Biochemist: The target is a DUF3467 domain-containing protein from Thermaceae, and the binder is an 81-residue minibinder.

Target sequence: MSEVSQVPELRVDIDRETALGKYANFAIFSHQKNEFYLDFALMQPGGQPNQVVAVVTSRIITSPQHAKALLRSLAENIQRYEETYGVIPEAMDTSKA

Starting binder: GATVRLSKVKDVSGKDLYILNIEADRWPFYEDYDDDEPTGVSAVGAFYSLKDVILIGRAFAKPLGVEVEFEEHLKEFLKQQ

The two are predicted to dock like this:
Amino acid sequence: MSEVSQVPELRVDIDRETALGKYANFAIFSHQKNEFYLDFALMQPGGQPNQVVAVVTSRIITSPQHAKALLRSLAENIQRYEETYGVIPEAMDTSKA
Amino acid sequence: GATVRLSKVKDVSGKDLYILNIEADRWPFYEDYDDDEPTGVSAVGAFYSLKDVILIGRAFAKPLGVEVEFEEHLKEFLKQQ
């Protein structure tokens, strides 16, 4: 009996609403000493012609150490994407200078 | 201090995509006055409408006390207006 659980069984659940996801076209990152805030937002027109509103649709709060690890993990995933599908154009291209 | 920077790239299909980057020491845009104001803020968005991204960029830049910084090639395009 004790040897049966040497390698735990992994299960990942996601409910239906979470699986639909949230669309975002804007991100806001901020921090305090012990917490990073990763906010994803949708830019929308406001109630008036000269008004815009950023509606935060998801906020993730995590540690500075985890935020740093997430940055590296995302960079690796993007690298694999580019190896498969080609280079993603950059916002600032200073390589030609 | 703060910066609000607007640049242009191409997406994977070759269509123009406008990137808005914001760095700010303070973030006066949250409506909840009782919350601690965040510090060390970075924000980034990607937009296909130049008109929209200019409006959004200026909406951020004005309360931060700065002007939108346009990428050099984008400045050339705007002079044609």

Where do they meet?

Structural biologist: Along the target's strands and nearby loops. The binder's third strand pairs with target N25, A27 and F29, while its first helix covers target F26, M43 and V52. All structures and binding outcomes here are computed predictions, not measurements.

Biochemist: Each round makes substitutions in the incumbent, the best binder so far. What happens with V44→M + G45→H?

Structural biologist: In the third strand, V44 pairs with the backbone of target A27, and G45 grazes target N25 and F26. Predicted binding is far weaker, with no reliable placement of the binder. Added bulk may obstruct strand pairing, though either substitution could be responsible.

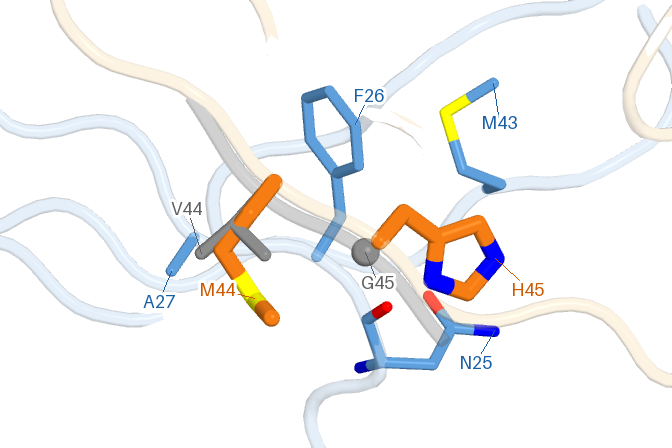
V44→M + G45→H near target N25, F26, A27 and M43, with old side chains gray, new ones orange and target residues blue. Dashes in these pictures mark polar contacts in a single prediction; only those that persist from model to model count as bonds in the text.

Biochemist: And I19→V + V44→A?

Structural biologist: I19, in the second strand, rests on target A91, and V44 pairs with target A27. The change is predicted to be neutral. V19 loses its contact, but A44 keeps the pairing, and binder T39 and G40 gain hydrogen bonds to target H31, perhaps compensating.

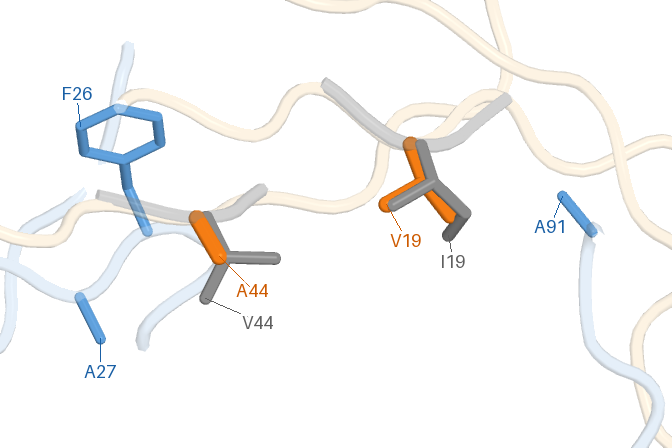
I19→V + V44→A with target F26, A27 and A91.

Biochemist: What about K8→N + F47→G?

Structural biologist: K8, in the first strand, brushes target A91, while F47, in the third, lies against target F26 and M43. Predicted binding hardly changes. G47 gives up those contacts and binder Y30 picks up target V56, so the ring at 47 seems dispensable here.

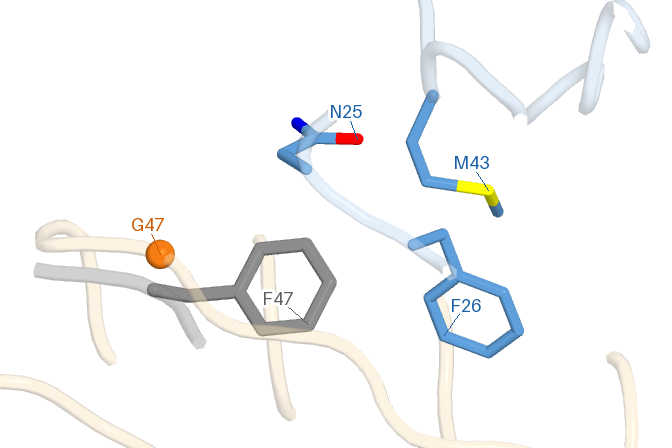
F47→G beside target N25, F26 and M43.

Biochemist: How does K10→Y + V44→T fare?

Structural biologist: K10, in the first strand, skims target P89, and V44 bonds to target A27. The modelled interaction stays about level. Both contacts persist, which suits a pairing made through backbone atoms, especially as threonine resembles valine in shape.

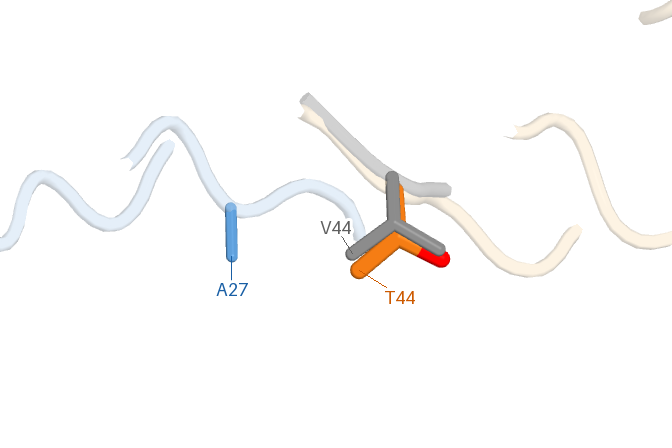
V44→T opposite target A27.

Biochemist: And K10→R + L55→D?

Structural biologist: K10 lightly touches target P89, and L55, in the first helix, leans on target V52. This is predicted to be neutral. D55 loses that hydrophobic contact while binder V41 gains one with target S30, suggesting the leucine is not essential.

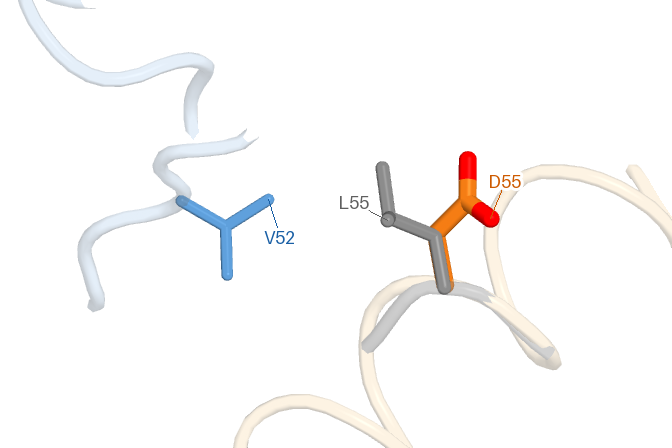
L55→D near target V52.

Biochemist: What does L20→R + I22→Y do?

Structural biologist: Both second-strand residues only graze target F26. The modelled interaction gets much weaker, and no dependable bound arrangement emerges. A charge and a bulky ring may disrupt the binder's own core, although the contacts cannot establish that.

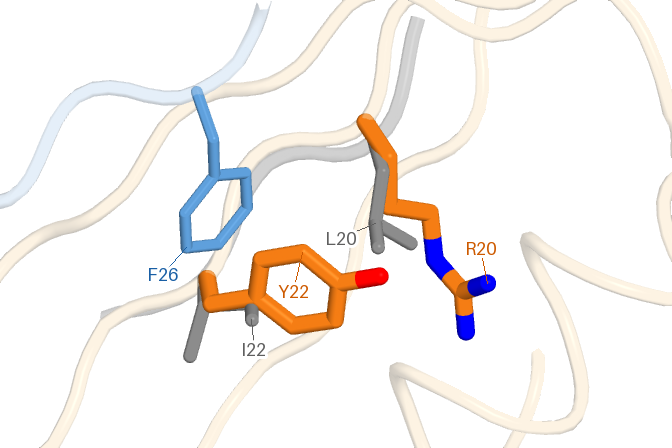
L20→R + I22→Y near target F26.

Biochemist: What about I56→V + A59→R?

Structural biologist: In the first helix, I56 sits against target M43 and V52, and A59 just reaches that same valine. Predicted binding is about the same. V56 retains both contacts, and R59 meets target V52 and hydrogen-bonds to the backbone of target N50. That bond may be too exposed to add much.

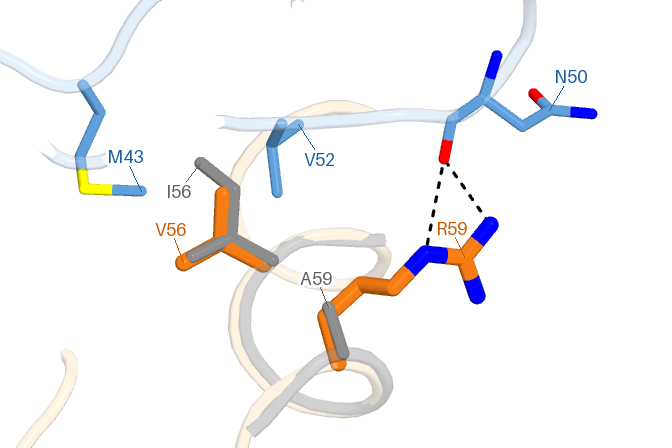
I56→V + A59→R with target M43, N50 and V52.

Biochemist: And S42→F + A59→W?

Structural biologist: S42, in the third strand, pairs with target F29, and A59 brushes target V52. Together they are predicted to be deleterious. F42 keeps the backbone bond, while W59 finds no lasting contact. One or both large rings may fit poorly.

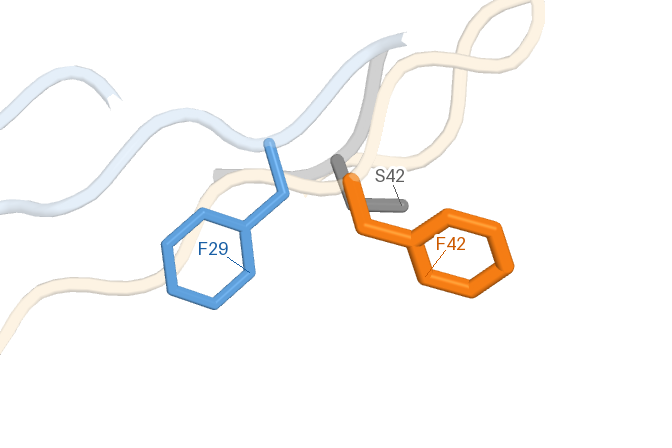
S42→F opposite target F29.

Biochemist: How about Y30→K + E71→I?

Structural biologist: Both are loop residues: Y30 hydrogen-bonds to target D39, and E71 skims target A91. Predicted binding is weaker, and neither replacement engages the target steadily. Losing the tyrosine bond is the likelier cause, as lysine does not replace it despite a charge complementary to aspartate.

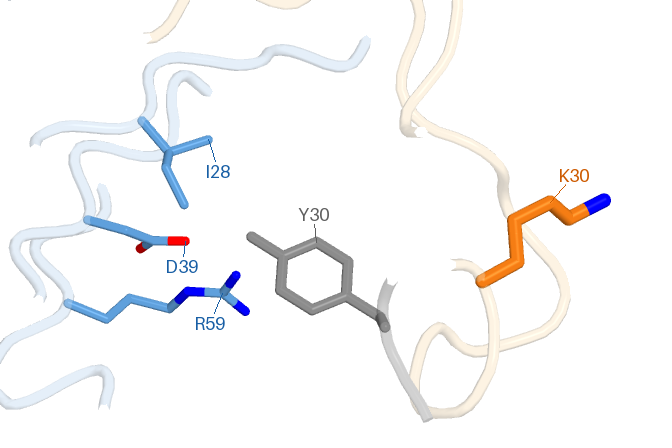
Y30→K with target I28, D39 and R59.

Biochemist: What comes of S7→D + K10→Y?

Structural biologist: In the first strand, S7 grazes target A91 and M92, and K10 grazes target P89. The modelled interaction is essentially unchanged. Y10 settles against that proline while D7 loses touch, so small effects may cancel.

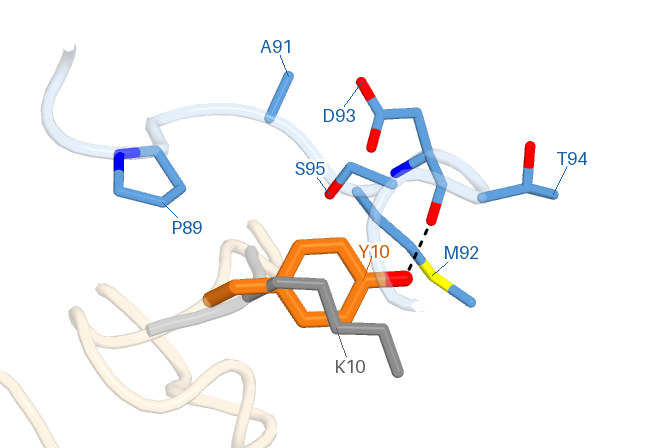
K10→Y alongside target P89 and A91 through S95.

Biochemist: And S7→T + V9→A?

Structural biologist: S7 lightly touches target A91 and M92, and nearby V9 rests on target E90 and A91. The pair is predicted to be neutral. A9 keeps only glancing contact and the binder's helix leaves target V52, but a new salt bridge from binder R5 to target D93 may offset this.

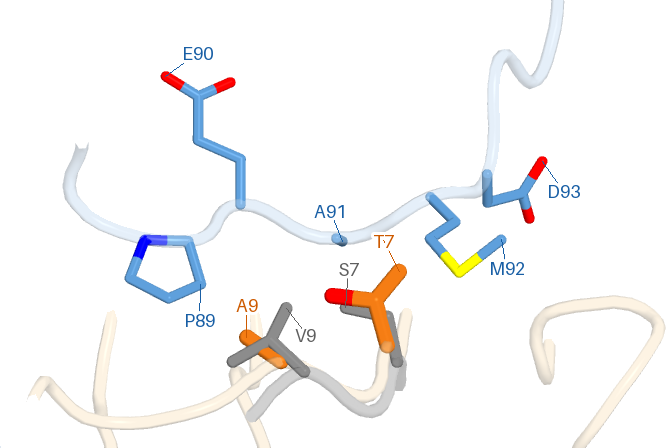
S7→T + V9→A alongside target P89 through D93.

Biochemist: What about L55→F + E71→W?

Structural biologist: L55 contacts target V52, and E71 just reaches target A91. Predicted binding holds steady. F55 spans target N50 and V52, while W71 has no stable partner. With aspartate also tolerated, position 55 appears permissive.

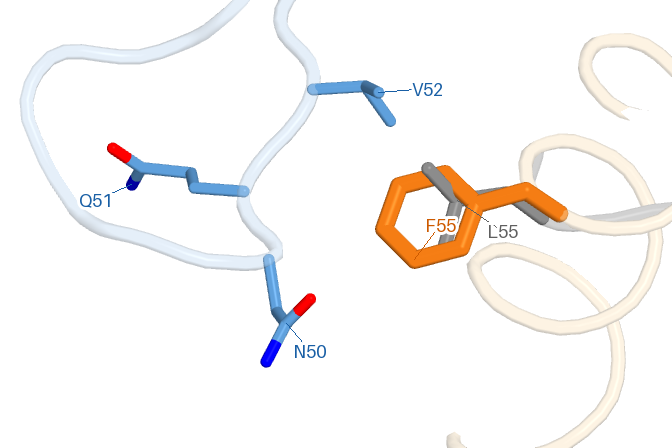
L55→F with target N50, Q51 and V52.

Biochemist: How does D11→E + A43→S turn out?

Structural biologist: D11, in the first strand, has no consistent target contact, whereas A43, in the third, nestles against target F26 and I28. The modelled interaction gets weaker. S43 touches the same residues and E11 stays uninvolved, so the likely cost is a hydroxyl in a hydrophobic spot.

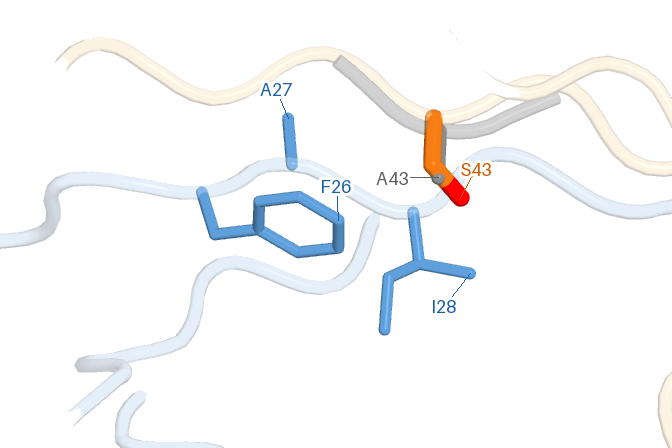
A43→S against target F26, A27 and I28.

Biochemist: And S7→A + A46→E?

Structural biologist: S7 skims target A91 and M92, and A46, in the third strand, pairs with target N25. This is predicted to be beneficial, and it replaces the starting design as incumbent. A7 packs against target A91, while E46 keeps its pairing and adds packing and hydrogen bonding with target N25. Either closer fit could explain the gain.

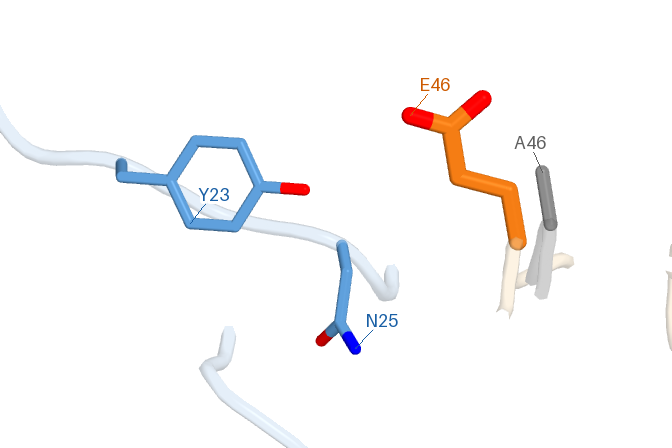
A46→E near target Y23 and N25.

Biochemist: What does Y30→R + V44→P do on that background?

Structural biologist: Y30 bonds to target D39, and V44 pairs with target A27. Predicted binding is weaker. R30 has no steady partner, while P44 retains a backbone bond and touches target A27 and F29. The lost tyrosine may again matter, and proline, lacking an amide hydrogen, generally suits strands poorly.

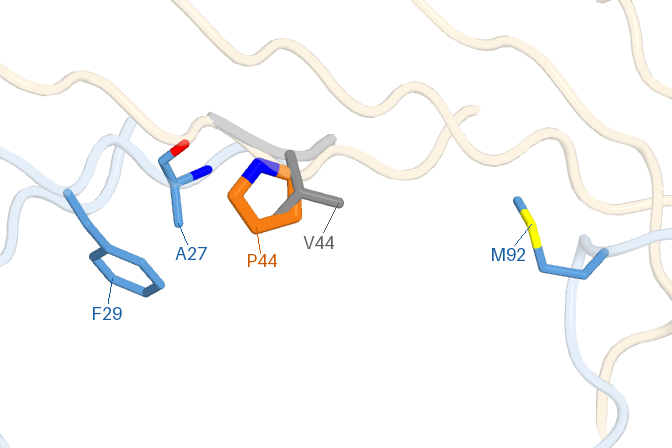
V44→P with target A27, F29 and M92.

Biochemist: What about K8→F + Q80→Y?

Structural biologist: K8 brushes target A91, and Q80, in the second helix, makes no lasting target contact. The modelled interaction gets stronger, so both substitutions join the incumbent. Neither new ring gains a contact, leaving the result without a direct explanation. Elsewhere, binder D32 forms a salt bridge with target R59, and binder V9 reaches target P89.

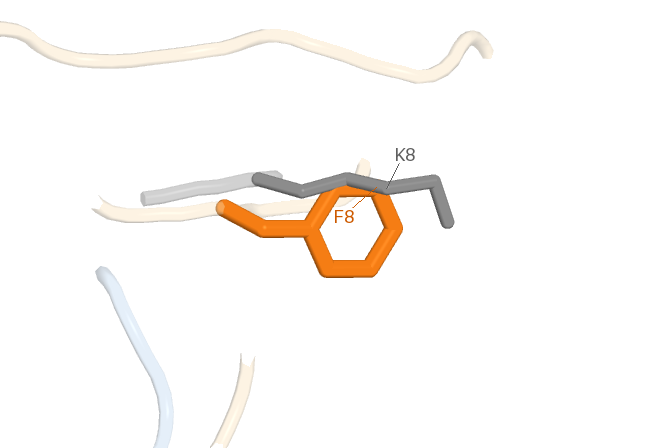
K8→F, with no target residue close enough to draw.

Biochemist: And G40→Y + E46→S?

Structural biologist: In the incumbent's third strand, G40 pairs with target H31, and E46 with target N25. The combination is predicted to be deleterious. S46 stays paired, but Y40 trades its backbone bond for packing against the histidine, and binder Y33 leaves target Q32. Frayed pairing is plausible, though losing the glutamate may contribute.

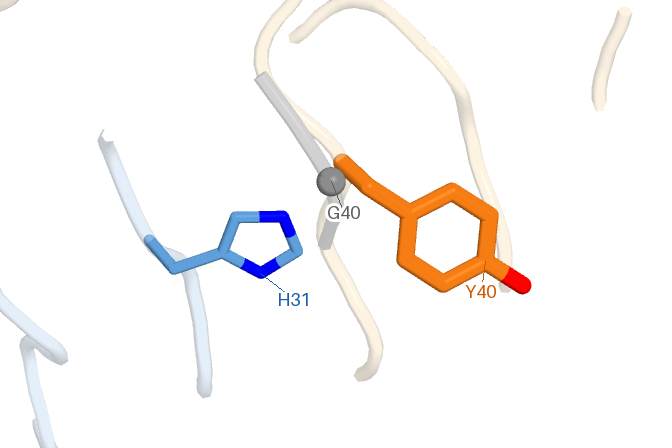
G40→Y beside target H31.

Biochemist: How does D34→R + F60→M fare?

Structural biologist: D34, in a loop, has a backbone hydrogen bond with target Q32, and F60, in the first helix, lies against target F26. Predicted binding is stronger, making this the incumbent. Both contacts survive, R34 adds a salt bridge to target E35, and M60 also reaches target M43. The helix gains contacts with target Q44 and P45 too. Charge complementarity and a more flexible hydrophobic side chain may both help.

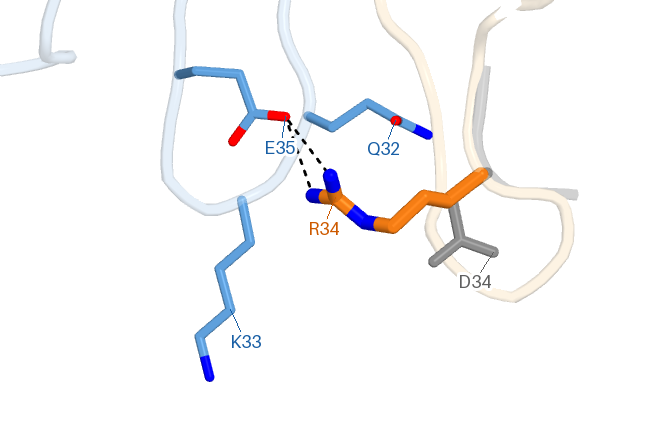
D34→R with target Q32, K33 and E35.

Biochemist: What about Y33→F + V44→F?

Structural biologist: Loop residue Y33 hydrogen-bonds to target S30 and rests against it and target Q32 and Y37, while V44 pairs with target A27. The modelled interaction gets weaker. F33 loses its contacts, whereas F44 stays paired and touches target A27 and F29. The hydroxyl may anchor the loop, but bulk at 44 could also hurt.

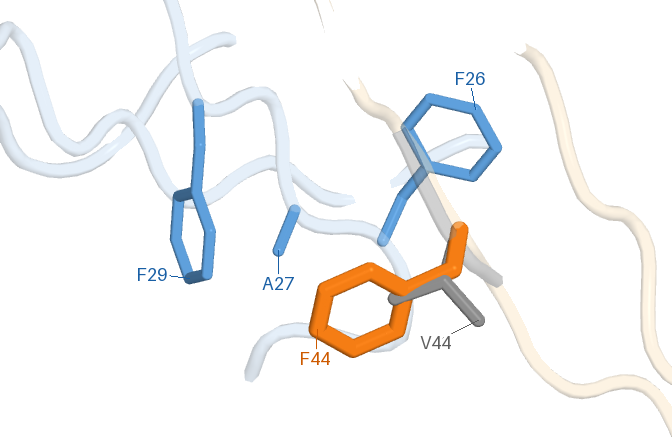
V44→F with target F26, A27 and F29.

Biochemist: Which design is best overall?

Structural biologist: The one carrying S7→A + K8→F + D34→R + A46→E + F60→M + Q80→Y. Its predicted binding is far stronger than the starting design's, and its interface is modelled with confidence.

Final binder: GATVRLAFVKDVSGKDLYILNIEADRWPFYEDYRDDEPTGVSAVGEFYSLKDVILIGRAMAKPLGVEVEFEEHLKEFLKYQ

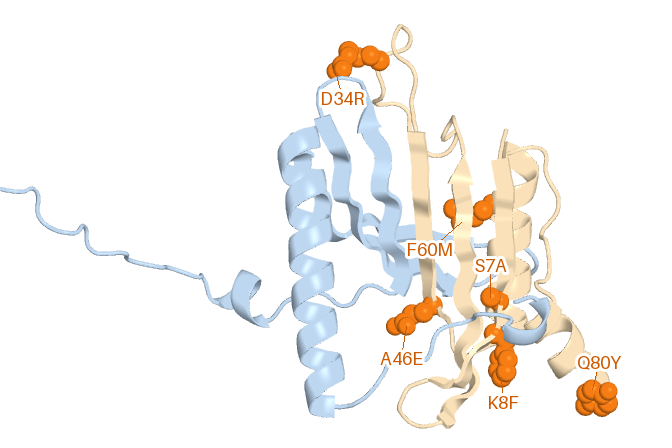
The whole final complex, with the target pale blue, the binder pale orange and side chains that differ from the start as orange spheres.

Biochemist: So what does this target want from a binder?

Structural biologist: The predictions favor a strand whose positions 40, 42, 44 and 46 pair with target H31, F29, A27 and N25. Substitutions come in pairs, so individual preferences are inferences: glycine at 40, serine at 42, valine, alanine or threonine at 44, and glutamate at 46.

Beside that strand, they favor nonpolar cover, with binder A43 on target F26 and I28, isoleucine or valine at 56 on target M43 and V52, and binder M60 on target F26 and M43. In the binder's loop, they favor tyrosines at 30 and 33 for target D39 and S30, an acid at 32 for target R59, and a base at 34 for target E35. Binder positions 10, 47 and 55 look forgiving.

The changes to avoid are those that accompany weaker predicted binding: bulky replacements or proline in the pairing strand, a polar group at 43, charge or bulk at 20 and 22, and loss of either loop tyrosine.